Biochemist: The target is a bacterial MerR family transcriptional regulator, and the site is a helical stretch toward the end of the sequence shown. The binder is a 64-residue minibinder.

Target: MKIGRLSELTGLSIDTLRYYEKIGLIDPPYRAGGQRLYDPDAVRWIDFLKALKATGMSLEDMKRYALMRARGNATAANRRVMLEKQHATVLARMAELQACAALLEHKIANYHEIEAAHERADRKRTVK

Starting binder: MSELERRIDEAISELGDGPLGRAYREAFERAKETRSEAVLEYFLEALKKAVRRFKASQANSDSD

Predicted starting complex, target first:
Amino acid sequence: MKIGRLSELTGLSIDTLRYYEKIGLIDPPYRAGGQRLYDPDAVRWIDFLKALKATGMSLEDMKRYALMRARGNATAANRRVMLEKQHATVLARMAELQACAALLEHKIANYHEIEAAHERADRKRTVK
Amino acid sequence: MSELERRIDEAISELGDGPLGRAYREAFERAKETRSEAVLEYFLEALKKAVRRFKASQANSDSD
């Protein structure tokens, strides 16, 4: 497929896709008849790269992962270990965010109490 | 329970019974579901950092 179609299917800009190609995150397009064509499998790969980025994986680690993937099944165990490390990091961060969410819930409930008391005071001043 | 799981359990207990300790207990159950010692090892590494931060926060409240 051409880069415009790849951009539509992945939701990434053409500029972002060219940058990913430049730094080695995605393979350069195949040339057929003077045209630059991307493998349809690139959509699935780019969707995975978007997920890795969303977990907070560094660009450097994403490039290492892509390089190992390009070498094929010989690096499969090393790639798995990278994902296991990232997964554990995500689990720990989810725990931290859950604790933060509990704190926010408490603060919000306190503000509802403050607002309710203020509203009752206003009603007493204005009601006859 | 494996030795690694016992070490994780002990470390989570150092976070106490508040939201942080309870949240890490839930995360531990998910880590165990992977059935991967590597996930548990990396989880323990992250957890040790959280325990150090937690203890440093409590030590700073002392007026020694």

Structural biologist: The site runs from Val81 to Ala102, so residues numbered 81 and above are the target's, and lower numbers are the binder's. All structures and binding effects here come from computation, not measurement. Each candidate is compared with the template, the best design so far.

Biochemist: Does E26P with R30N sacrifice binding strength?

Structural biologist: Yes, predicted strength falls sharply. Glu26 hydrogen-bonds to Gln98 and Arg30 rests against Leu91, but the candidate has no reliable placement. Proline may disrupt the binder's second helix, though either swap could be responsible.

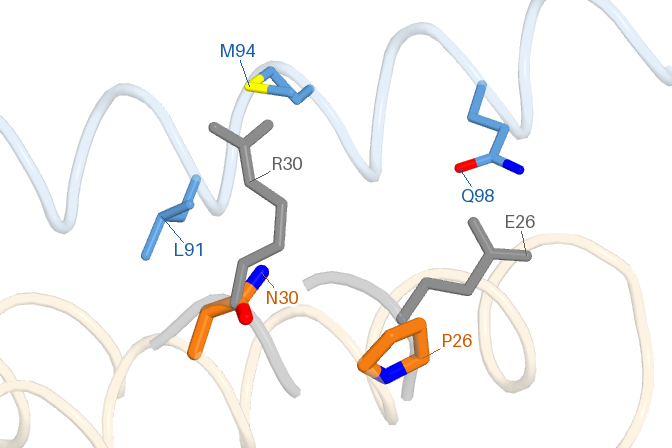
R30N and E26P near Leu91, Met94 and Gln98, with old side chains gray, new ones orange and target residues blue. Dashes in these pictures mark polar contacts in a single prediction; the text follows the consensus of the predictions, so the two can differ.

Biochemist: Verdict on A27M with V39R?

Structural biologist: Strongly detrimental, as modelled. Ala27 contacts Leu91 and Val39 contacts Glu84. Both replacements are longer and may crowd the interface, but the binding geometry is too uncertain to tell.

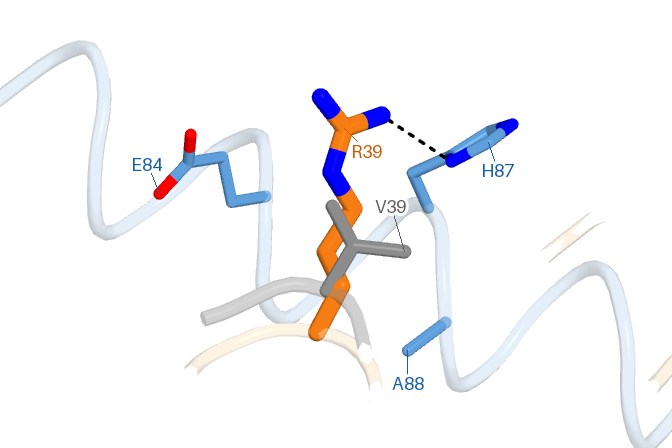
V39R near Glu84, His87 and Ala88.

Biochemist: Is L20Y with A23M bad news for binding?

Structural biologist: Yes, the prediction worsens. Leu20 lies against Glu96 and Ala99, and Ala23 against Ala95. No dependable arrangement emerges, perhaps because the added bulk holds the helices apart.

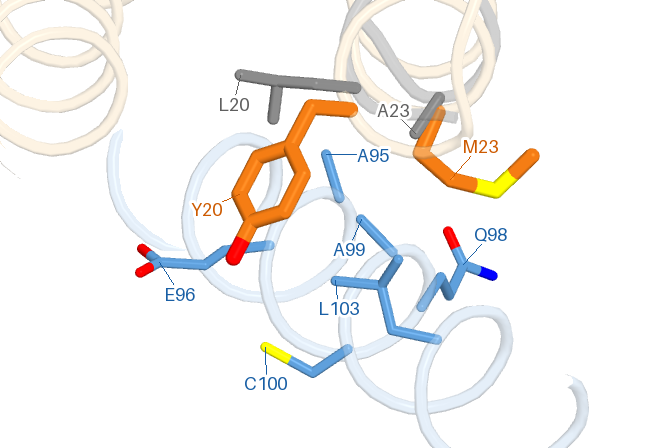
A23M and L20Y near Ala95, Glu96, Gln98 and Ala99.

Biochemist: Identify the impact of A23S with Y42T.

Structural biologist: Predicted binding strength decreases. Ala23 meets Ala95, while Tyr42 covers Val81 and Lys85. The swaps add polarity at one spot and remove a ring at the other, but the candidate's position is unresolved, as is the cause.

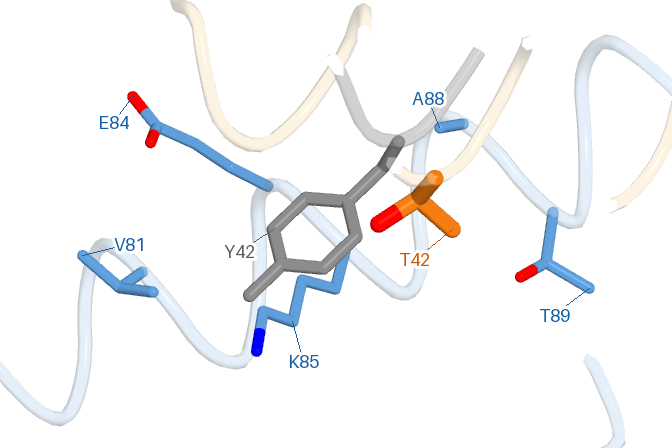
Y42T near Val81, Lys85 and Ala88.

Biochemist: Does A38V cost binding strength?

Structural biologist: No, predicted strength improves. Val38 keeps alanine's contact with Glu84, and neighboring Val39 now reaches Ala88. A slightly larger nonpolar group probably seats the third helix more snugly. This becomes the template.

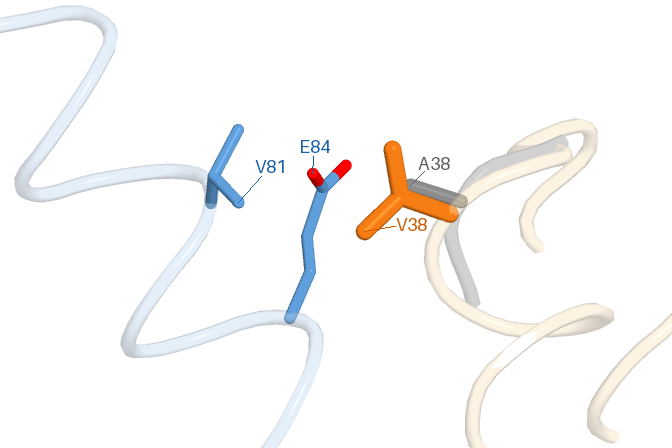
A38V beside Val81 and Glu84.

Biochemist: Verdict on A31M with Y42Q?

Structural biologist: Heavily detrimental in the prediction. Ala31 only grazes Leu91, and Tyr42 leans on Lys85. The candidate cannot be placed with confidence, so neither swap can be singled out.

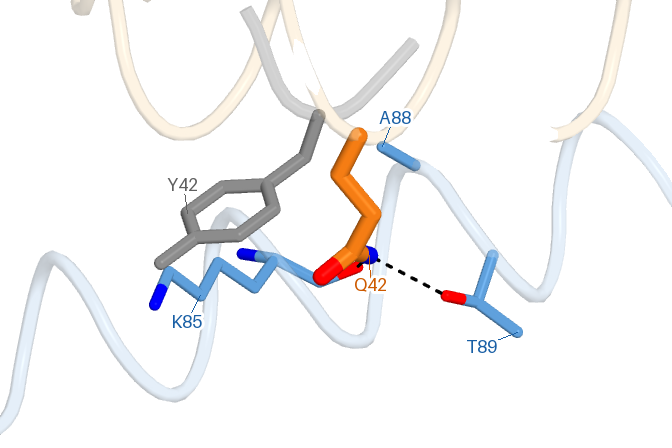
Y42Q near Lys85, Ala88 and Thr89.

Biochemist: Is Y24F with A46V bad news?

Structural biologist: Yes, binding is expected to weaken. Phe24 retains tyrosine's contacts with Ala92, Ala95 and Glu96, but lacks the hydroxyl that hydrogen-bonds to Glu96. Val46 meets Ala92 more fully than alanine does, and Tyr42 gains Ala88 as Val39 loses it. The missing hydrogen bond is a plausible cause.

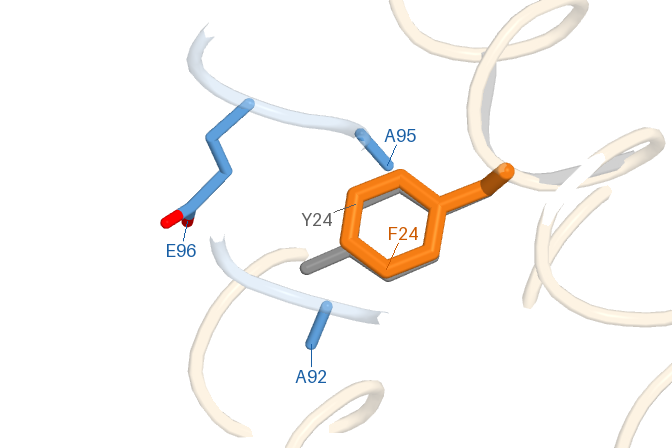
Y24F beside Ala92, Ala95 and Glu96.

Biochemist: What is the impact of A23D with S36A?

Structural biologist: Computed strength drops steeply, and no trustworthy complex forms. Asp23 would put a charge where alanine touches Ala95, and Ala36 cannot make the loop serine's side-chain hydrogen bond to Glu84. Either could be costly.

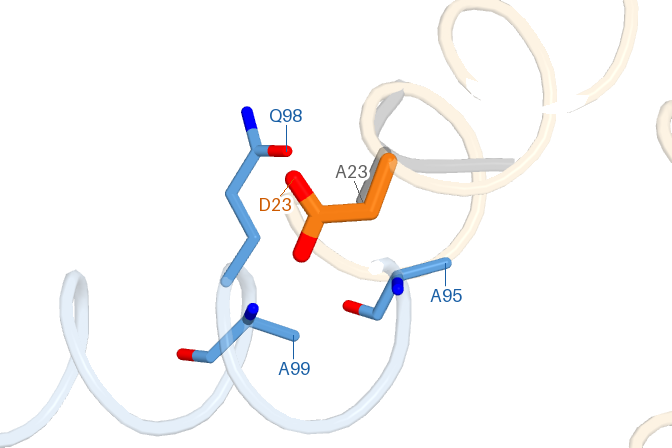
A23D laid onto the template's pose, near Ala95, Gln98 and Ala99.

Biochemist: Does R30V sacrifice strength?

Structural biologist: Yes, the model predicts a loss. Valine touches Leu91 just as arginine does, so the contacts don't explain it. Valine's poorer fit to helical backbones may contribute.

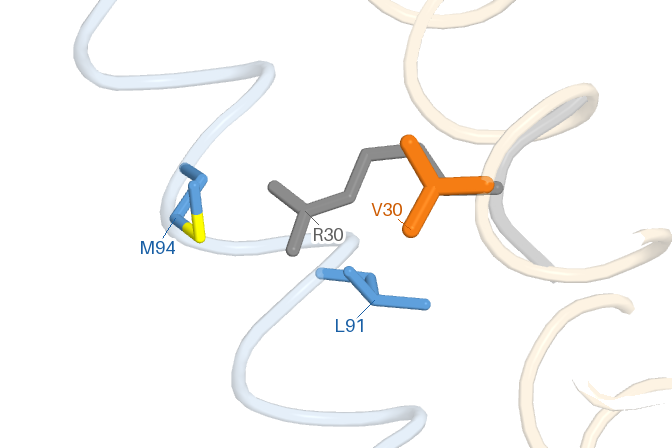
R30V beside Leu91 and Met94.

Biochemist: Verdict on R30L with Y42T?

Structural biologist: Neutral, by prediction. Leu30 maintains the Leu91 contact, Thr42 keeps Lys85 and adds Ala88, and Val38 picks up Lys85. Those gains may offset losing the ring. The template stays.

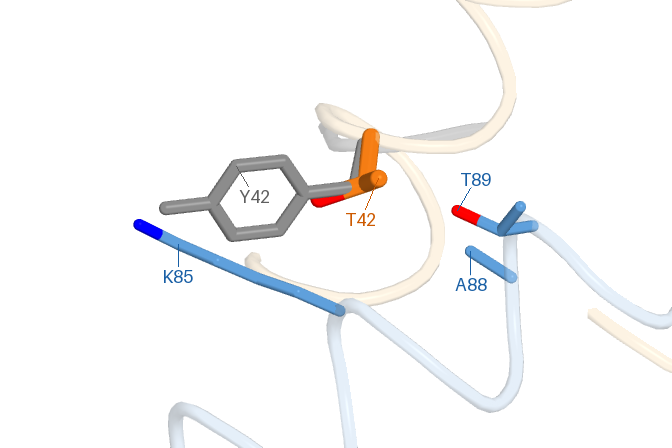
Y42T beside Lys85, Ala88 and Thr89.

Biochemist: Is A46I with A50H bad news for the binder?

Structural biologist: Yes, modelled binding is weaker. The alanines only brush Ala92 and Glu96, respectively. Ile46 engages Thr89 and Ala92, His50 touches and hydrogen-bonds to Glu96, and Tyr42 gains Ala88. Yet Leu20 loses Glu96, so histidine may be disturbing the arrangement around that glutamate.

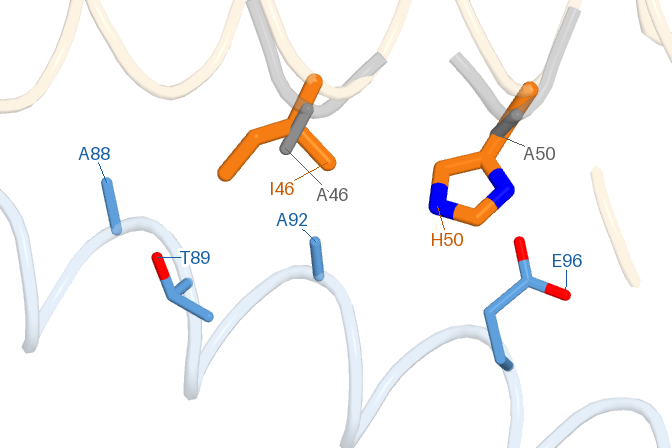
A46I and A50H near Thr89, Ala92 and Glu96.

Biochemist: Identify the impact of R30K with A46L.

Structural biologist: Predicted strength increases. Lys30 preserves arginine's contact with Leu91. Leu46 spreads over Ala88, Thr89 and Ala92, where alanine hardly reaches, and Tyr42 gains Ala88. Leucine probably fills space over these small residues, although its effect isn't isolated. Both swaps enter the template.

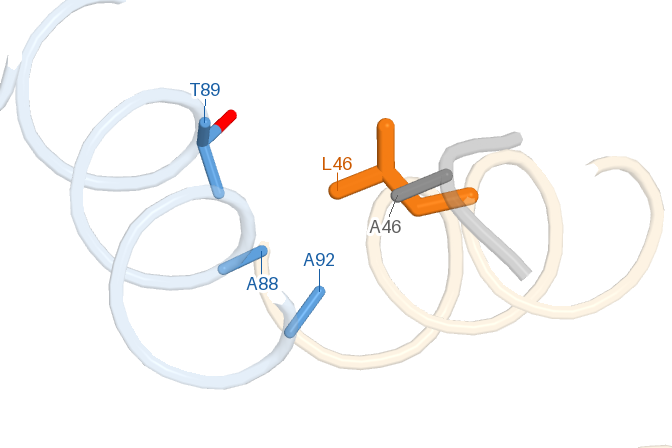
A46L beside Ala88, Thr89 and Ala92.

Biochemist: Does A27W with Y42F give up binding strength?

Structural biologist: Yes, a great deal in the prediction. Ala27 sits against Leu91, and Tyr42 against Lys85 and Ala88. Tryptophan may be too bulky there, but with no credible docking, the lost tyrosine hydroxyl can't be excluded.

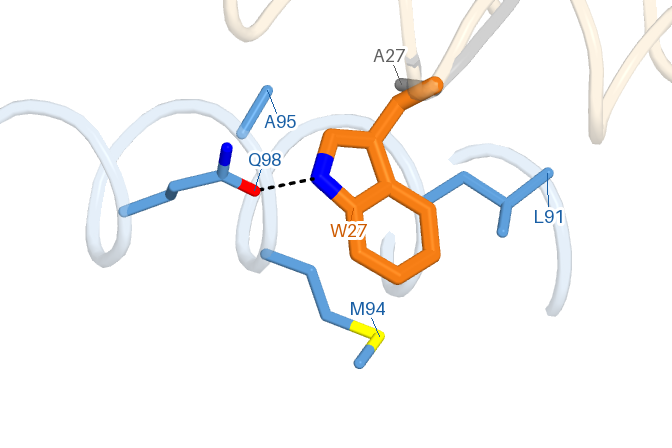
A27W near Leu91, Met94, Ala95 and Gln98.

Biochemist: Verdict on K30L with Y42T?

Structural biologist: Severely detrimental, as computed. The template's contacts from Lys30 to Leu91, and Tyr42 to Lys85 and Ala88, give way to an uncertain placement. Leu30 and Thr42 are tolerated together when position 46 is alanine, so their effect apparently depends on that neighbor.

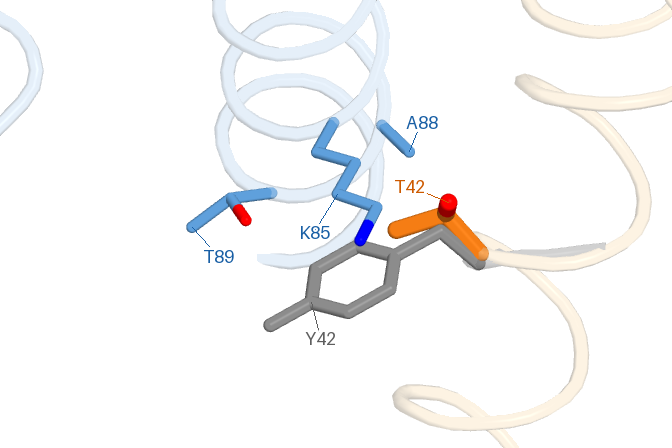
Y42T laid onto the template's pose, near Lys85, Ala88 and Thr89.

Biochemist: Is A27Q with Y42K bad news?

Structural biologist: No, the prediction is good news. Gln27 keeps alanine's Leu91 contact, extends to Met94 and Ala95, and hydrogen-bonds to Gln98. Lys42 retains Lys85 and Ala88, presumably through its hydrocarbon stem, and Val38 gains Lys85. Glutamine seems suited to a nonpolar patch with a polar edge, though the swaps share the credit. Both carry forward.

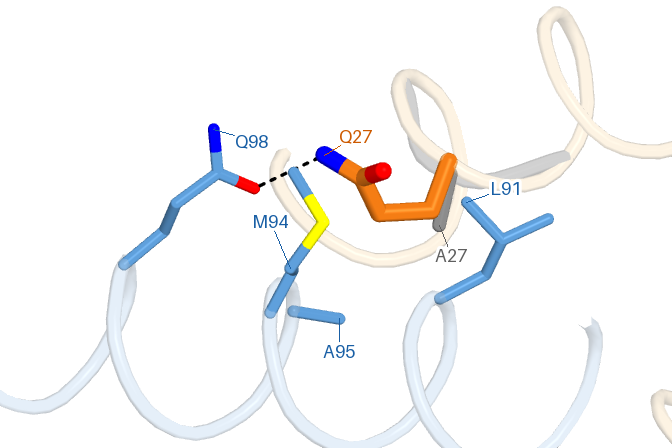
A27Q beside Leu91, Met94, Ala95 and Gln98.

Biochemist: How does A50L affect binding?

Structural biologist: Predicted strength decreases greatly. Leucine, like alanine, only skims Glu96, while Tyr24 loses its packing against that glutamate and Arg53 loses its salt bridge to it. The bulk likely displaces useful partners without replacing them.

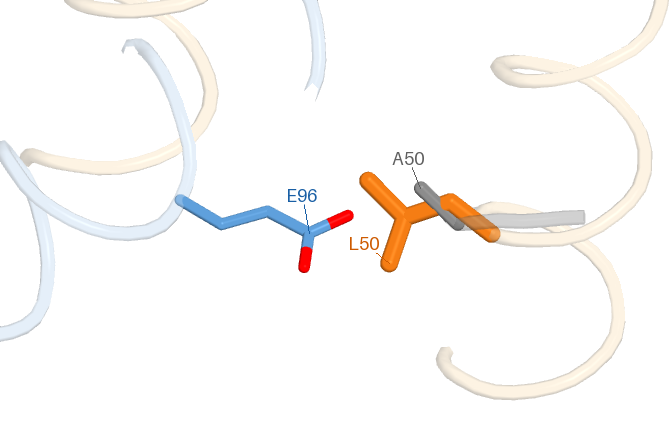
A50L near Glu96.

Biochemist: Does Y24W sacrifice strength?

Structural biologist: No, predicted strength is about the same. Trp24 still covers Ala92 and Ala95 and hydrogen-bonds to Glu96, though it and Leu20 no longer pack against Glu96, and Pro19 loses Ala99. A ring with a hydrogen-bond donor may be what matters. The template keeps tyrosine.

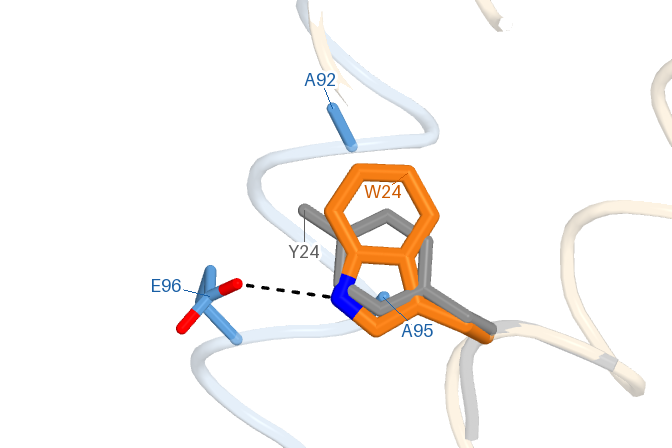
Y24W beside Ala92, Ala95 and Glu96.

Biochemist: Verdict on P19I with Q27M?

Structural biologist: Detrimental, in the model. Ile19 matches proline's contacts with Ala99 and Ala102. Met27 keeps Leu91, Met94 and Ala95 but forfeits the hydrogen bond to Gln98, which may explain the decline. Leu20 also loses Glu96, and Ala23 loses Gln98.

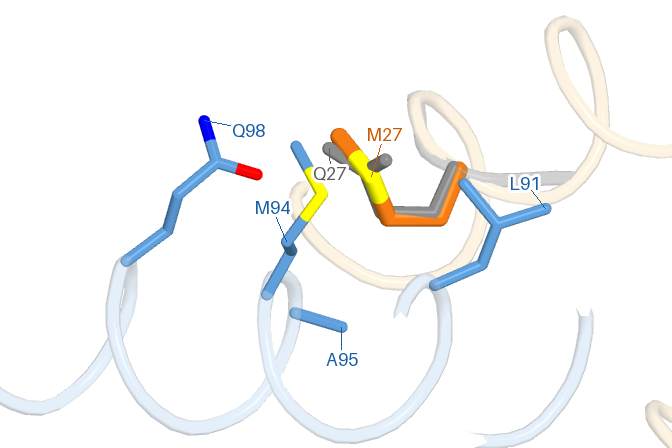
Q27M beside Leu91, Met94, Ala95 and Gln98.

Biochemist: Which design comes out best overall?

Structural biologist: The one combining A27Q, R30K, A38V, Y42K and A46L. It is predicted to bind far better than the start, with a confidently modelled interface.

Final binder: MSELERRIDEAISELGDGPLGRAYREQFEKAKETRSEVVLEKFLELLKKAVRRFKASQANSDSD

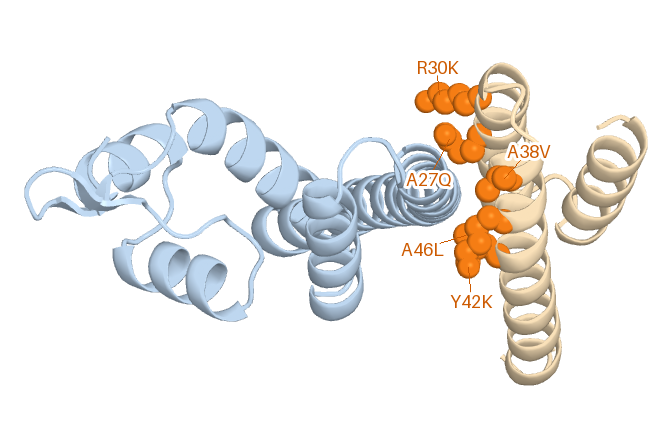
The final complex, with the target pale blue, the binder pale orange and side chains that differ from the start as orange spheres.

Biochemist: What does this target want from a binder?

Structural biologist: The predictions favor nonpolar packing along its alanine-rich face, secured by polar partners. On the binder's second helix, that means Pro19 and Leu20 near Ala99, a small Ala23 against Ala95, and a hydrogen-bonding ring at 24 for Glu96. Glu26 and Gln27 bond to Gln98, while Gln27 and a long side chain such as Lys30 cover Leu91.

In the loop, Ser36 bonds to Glu84. On the third helix, the predictions favor valines at 38 and 39 near Glu84, Lys42 across Lys85 and Ala88, Phe43 on Leu91, Leu46 over Thr89 and Ala92, and Arg53 paired with Glu96.

They disfavor leucine at 50 and valine at 30. Less certainly, since these swaps come in pairs, they argue against enlarging Ala23, putting proline at 26 or tryptophan at 27, combining Leu30 and Thr42 with Leu46, and removing hydrogen bonds to Glu84, Glu96 or Gln98.